Changes to a minibinder against carbonic anhydrase

The target was a carbonic anhydrase from Actinomycetota: MSVTEQYLANNRAYASRFTGPLPMEPSKHVAVVTCMDARLNIYAALGLKEGEASVIRNAGGVITDDVIRSLAVSQQLLGTNEIILIHHTDCRMLTYPGFRLKRPILSEQGLRPLWPEESFHDVEVDVRRSISRVKSSPYLPHRESVRGFVLNVATGQLEEVTQHIAGEP

The starting binder was: MQEFFEQVEDLLDAIEKLAKDLDNPNFDKIMFGFARYAGDVAFYFDEKAYKEGASEEIIAEFQKMHAEAMKRLTEVVAMRKEFLANQ

All structures and outcomes were computed rather than measured, with each effect drawn from a comparison of predicted interfaces.

The first design made the change A35G in the binder's second helix, where alanine rested against target P138. The variant was predicted to bind far more strongly than the start. Glycine only grazed target S136 and P138, while binder D28 gained a hydrogen bond to target Y139 and binder F32 reached target R69. Removing the methyl group probably let the helix settle closer. This design became the reference, the best so far and the basis for further changes.

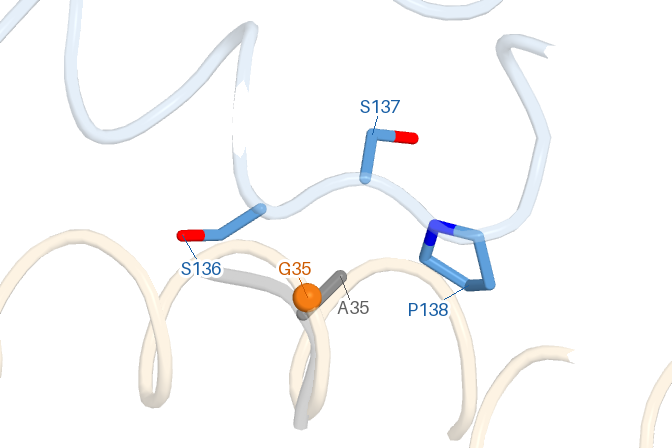
A35G near target S136, S137 and P138, with the old side chain in gray, the new in orange and target residues in blue. Each close-up shows one of several predicted models, with close polar atoms joined by dashes; the text follows the consensus of the predictions, so the two can differ.

Next came M70V in the third helix, where methionine lay against target S136. Relative to the reference, predicted affinity rose sharply, and the change was kept. Valine still met S136, and the binder's first helix gained contacts: E6 formed a salt bridge with target R112, and Q7 touched target R112 and L114. The shorter side chain may have allowed a snugger fit.

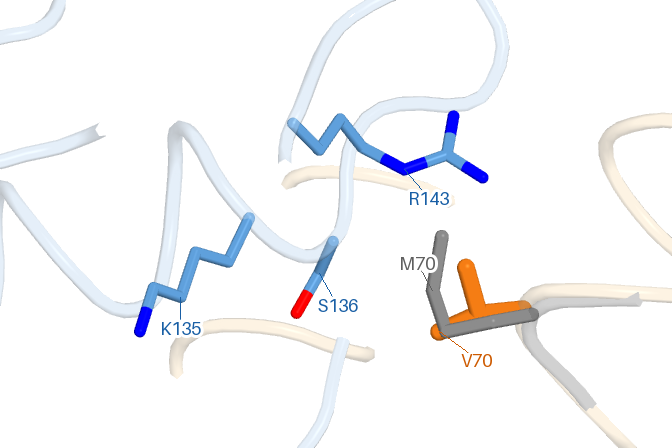
M70V near target K135, S136 and R143, with the old binder laid onto the new pose.

F32Y added a hydroxyl to a second-helix ring that touched target D65, I68, R69 and Y139. So changed, the binder was expected to hold the target about as strongly, and the reference stood. Tyrosine kept the same partners, although binder Q7 lost target R112 and binder V41 lost target L114. The hydroxyl apparently offered no net benefit.

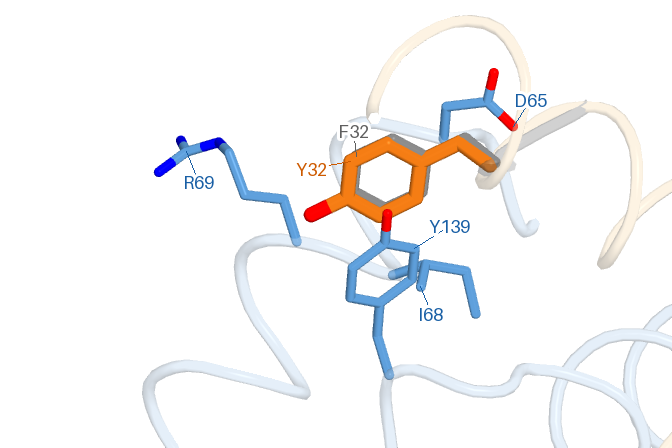
F32Y beside target D65, I68, R69 and Y139.

M31W/F32K replaced that same ring and the neighboring methionine, which lay against target P138 and Y139. In the predictions, the pair seemed to disfavor complex formation heavily, and it was dropped. No reliable pose emerged, so contacts could not explain the result. Tryptophan may have been too bulky, or lysine may have been repelled by target R69.

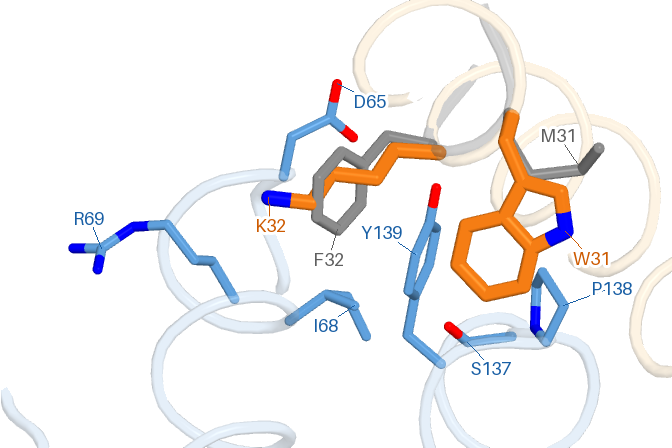
M31W/F32K laid onto the earlier design's pose, near target D65, I68, R69, P138 and Y139.

Y44E/L73M changed a second-helix tyrosine touching target P116 and F120 and a third-helix leucine touching target P138. This seemed to help predicted binding, and both changes entered the reference. Binder E44 formed a salt bridge with target R129, while M73 stayed against P138. The pose shifted: binder D46 gained a hydrogen bond to the backbone of target A166, binder Y50 met target I165, and the first-helix contacts with target R112 and L114 disappeared. An acid plausibly suited this arginine-rich surface, though neither change was tested alone.

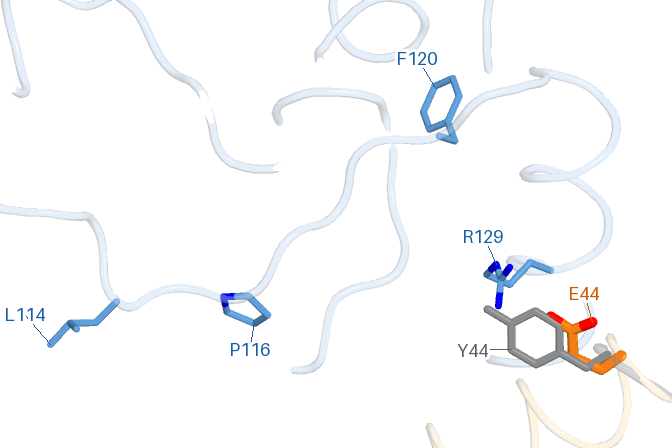
Y44E with target L114, P116, F120 and R129.

D28V/T74W replaced the aspartate bonded to target Y139 and a third-helix threonine that skimmed target P138 and R143. The variant was predicted to bind far less strongly and was set aside. Binder V28 bonded to Y139 through backbone instead. Binder W74 lay against target P138, L140 and P141, but binder V77 lost P138 and Y139. The large ring may have disturbed existing packing, and losing the aspartate may also have cost something.

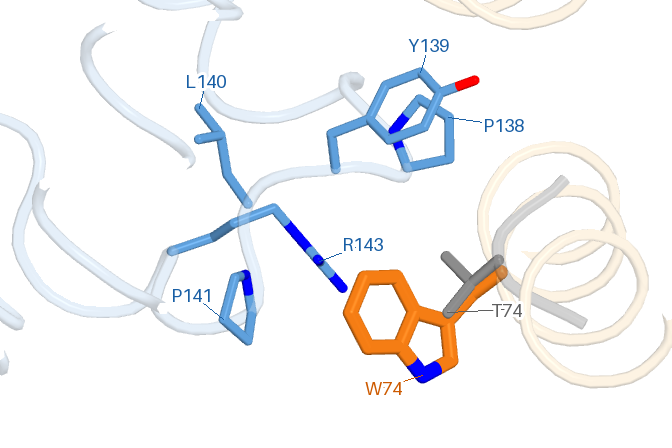
T74W beside target P138, Y139, L140, P141 and R143.

D40M removed a second-helix acid that formed salt bridges with target R129 and R133. Computed affinity fell, so the aspartate stayed. Methionine found no lasting partner, binder E44 lost its bridge to R129, and the backbone hydrogen bonds from binder G39 and F43 to target S132 vanished. Binder R36 also sat near the like-charged R133. The aspartate probably balanced this cluster of positive charges.

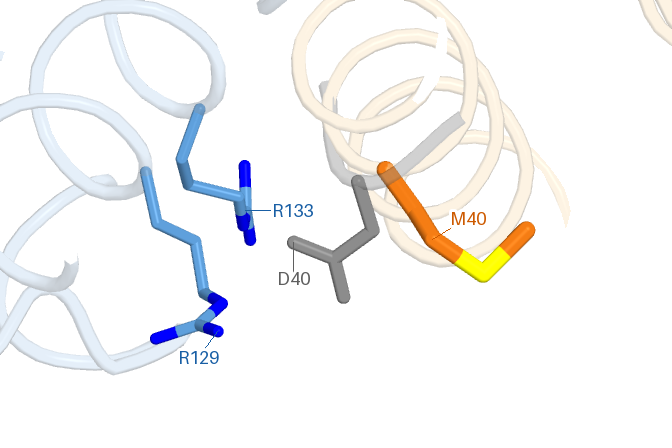
D40M opposite target R129 and R133.

F32G stripped away the side chain lying against target D65, I68, R69 and Y139. With this change, the binder was expected to bind about as strongly, and the reference was retained. Glycine made only faint contact with D65 and Y139, suggesting that the ring contributed less than its packing implied.

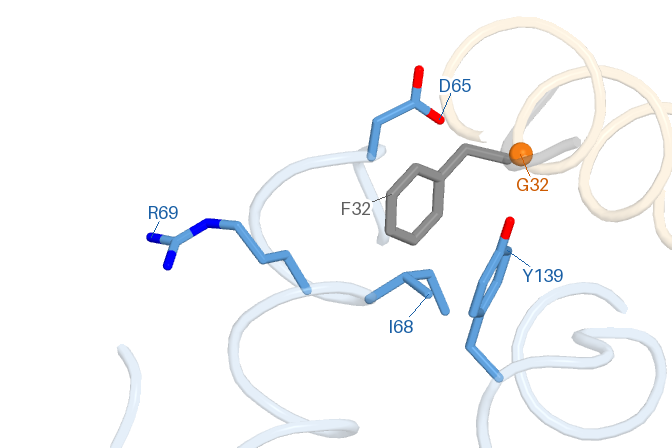
F32G near target D65, I68, R69 and Y139.

F27K/D40I changed a second-helix phenylalanine that brushed target Y139, along with the acid paired with target R129 and R133. The modelled effect was to disfavor the complex greatly, and neither change was kept. Neither new residue held a stable contact, and hydrogen bonds from binder D28 to target Y139 and from binder G39 to target S132 were lost. As with D40M, the missing charge probably mattered, though F27K may have added to the loss.

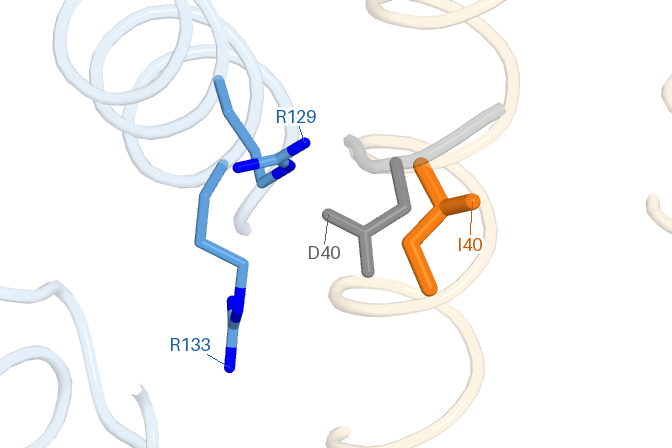
D40I opposite target R129 and R133.

F32L put an aliphatic side chain in place of the ring touching target D65, I68, R69 and Y139. It seemed not to matter for predicted binding and was not adopted. Leucine kept all those partners except R69, so that contact appeared dispensable.

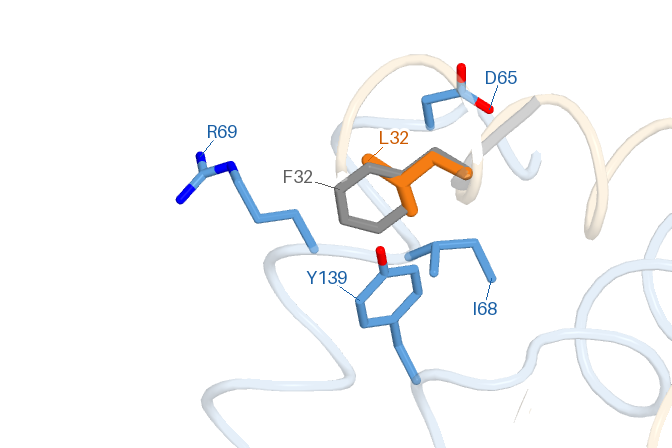
F32L with target D65, I68, R69 and Y139.

F32I replaced the same ring, on the same target patch, with a side chain branched closer to the backbone. By prediction, the variant probably bound about as strongly, leaving the reference unchanged. Isoleucine reached only target D65 and Y139, again pointing to a tolerant position.

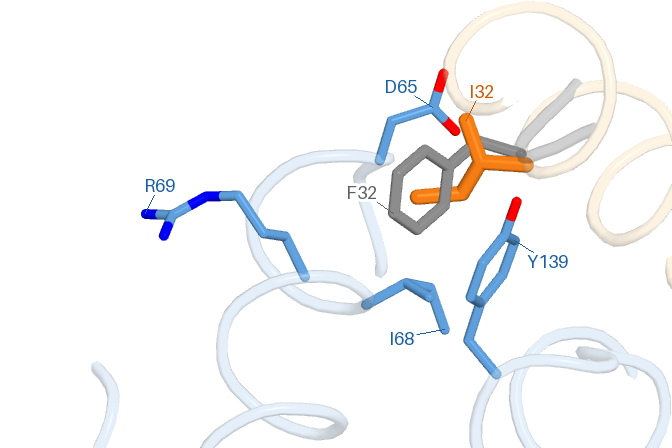
F32I with target D65, I68, R69 and Y139.

F43A shortened a second-helix residue that lay across target V125, R128 and R129 and made a backbone hydrogen bond to target S132. Predicted affinity was neither clearly raised nor lowered, and phenylalanine stayed. Alanine touched only R129, which lost its salt bridges with binder D40 and E44. Binder E47 gained contact with V125 and a hydrogen bond to target H164, perhaps compensating.

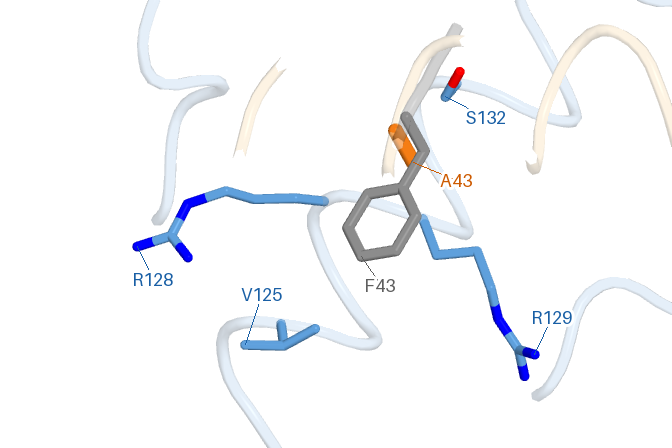
F43A beside target V125, R128, R129 and S132.

F32L/K81R again replaced the ring by target I68 and R69, together with a third-helix lysine that grazed target Q76. The resulting binder was expected to bind about as strongly and was not carried forward. Leucine again gave up R69, while binder R81 formed a hydrogen bond to Q76. Such a bond may gain little when it merely replaces bonds to water.

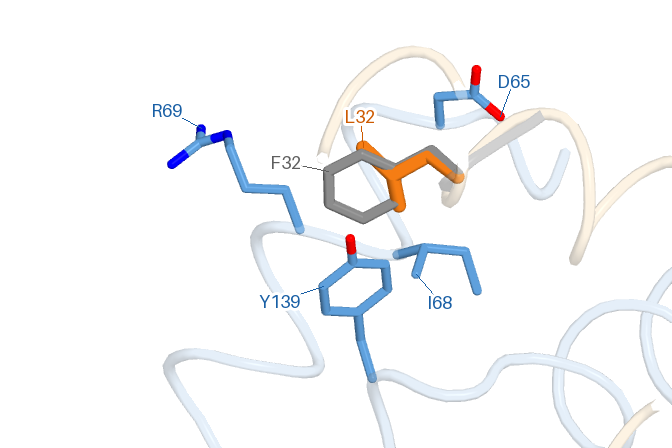
F32L near target D65, I68, R69 and Y139.

D40S/F43S put serines in place of the acid bridging target R129 and R133 and the ring covering target V125, R128 and R129. The pair seemed to disfavor the modelled complex and was discarded. Binder S40 hydrogen-bonded to R133 and binder S43 to the backbone of R129, but binder E44 lost its salt bridge. Since alanine had been tolerated at position 43, the lost charge at 40 was the likelier cause, though this was not isolated.

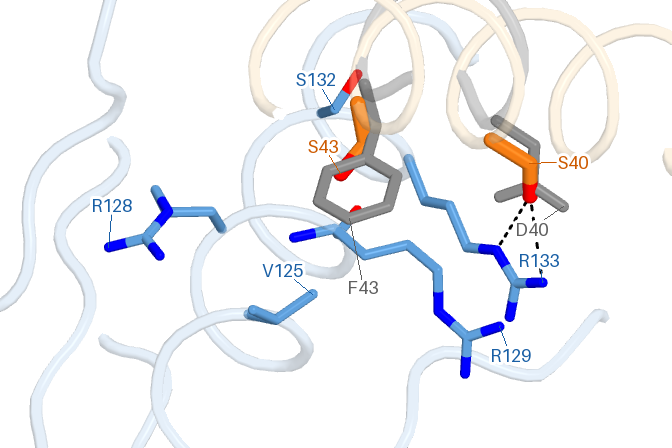
D40S/F43S with target V125, R128, R129, S132 and R133.

D28K/D46S removed second-helix acids that hydrogen-bonded, respectively, to target Y139 and to the backbone of target H164, I165 and A166. This seemed to hurt predicted binding, so both aspartates remained. The new residues made only glancing contacts, and binder Y50 lost I165, although binder Q63 gained a bond to the A166 backbone. Losing either aspartate's hydrogen bonding could have been responsible.

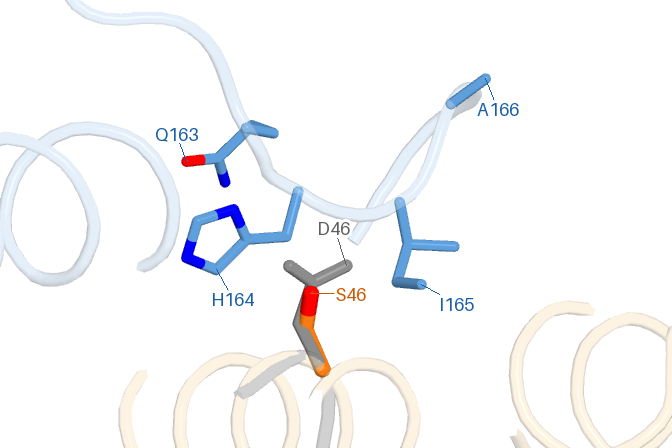
D46S beside target Q163, H164, I165 and A166.

A42I/F43A enlarged an alanine that skimmed target S132 and trimmed the adjacent ring on target V125, R128 and R129. The variant was predicted to bind about as strongly, and the reference stood. Binder I42 only brushed target S132 and S136, while binder A43 kept R129. As with F43A alone, new contacts from binder E47 may have offset the lost salt bridges to R129.

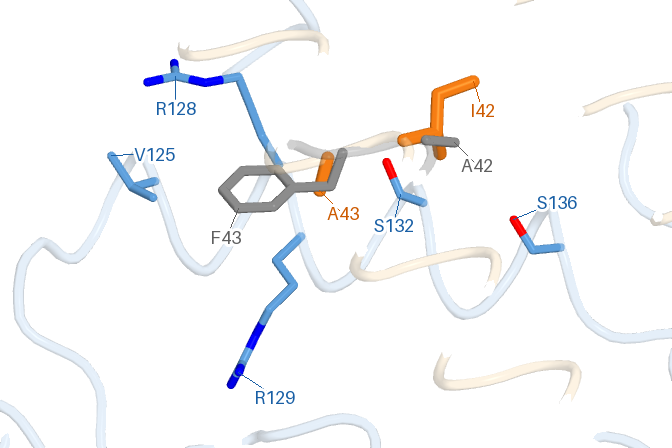
A42I/F43A near target V125, R128, R129, S132 and S136.

D10E/E68K changed residues in the first and third helices that had no persistent contact with the target. Computed affinity stayed about level, and the changes were not kept. Neither replacement engaged the target, which probably explained why even a charge reversal was tolerated.

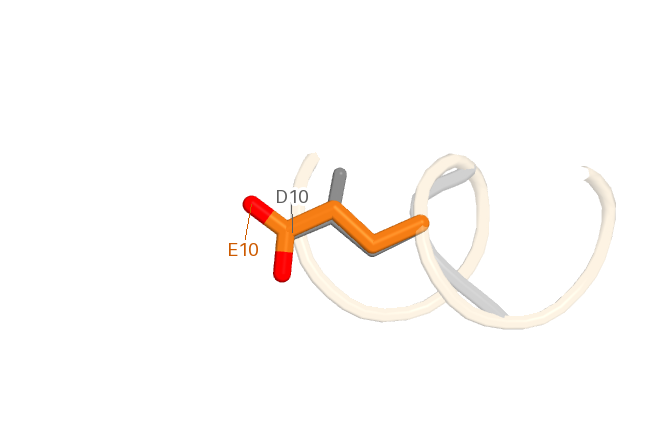
D10E, with no target residue close enough to be drawn.

G35E/Y50K replaced the glycine grazing target S136 and P138 and the second-helix tyrosine resting on target H164 and I165. With these changes, the binder was expected to bind far less strongly, and both were dropped. Binder E35 touched target I68, S137 and P138 and hydrogen-bonded to S137, but sat near the like-charged target D65, which lost its salt bridge with binder R36. Binder K50 kept only H164. Crowding and repulsion at position 35 would fit the A35G result, though losing the tyrosine may have contributed.

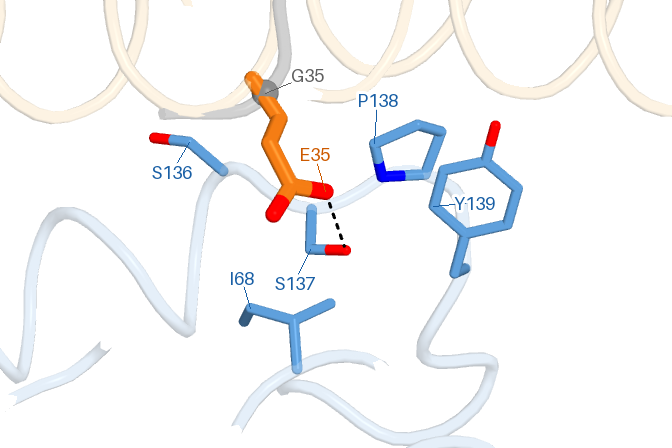
G35E beside target I68, S136, S137, P138 and Y139.

The best design overall carried A35G/Y44E/M70V/L73M, had a confidently modelled interface and was predicted to bind far more strongly than the start: MQEFFEQVEDLLDAIEKLAKDLDNPNFDKIMFGFGRYAGDVAFEFDEKAYKEGASEEIIAEFQKMHAEAVKRMTEVVAMRKEFLANQ

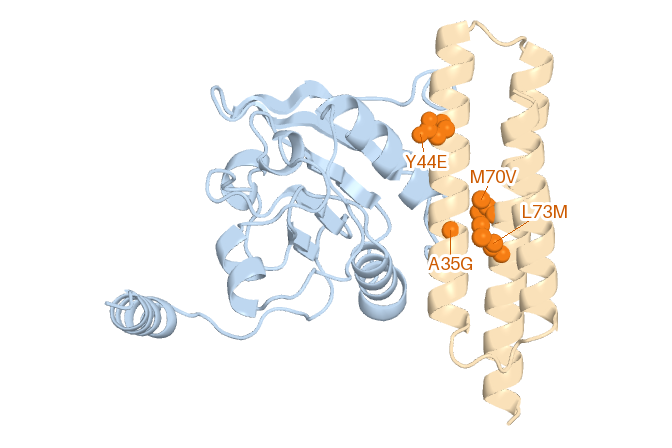
The final complex, with the target in pale blue, the binder in pale orange and side chains that differ from the start as orange spheres.

The predictions favored a binder with its second helix close against the target and its third in support. The clearest gains came from smaller binder residues, glycine at 35 and valine at 70, near target S136 and P138. Acids appeared to suit the target's arginine-rich helix: binder D40 above all, facing R129 and R133, accompanied by binder E44 and E47. The favored design also kept binder D28 bonded to target Y139, binder D46 and Y50 on the target loop around H164, and the binder's hydrophobic M31, M73 and V77 around target P138, although their separate contributions were not established.

Binder position 32 accepted tyrosine, leucine, isoleucine or glycine, and 43 accepted alanine, so extensive contact did not make a residue essential. The predictions argued against neutralizing binder D40 and, from paired changes only, against tryptophan at 31 or 74, lysine at 27, 32 or 50, glutamate at 35, and giving up the aspartates at 28 and 46.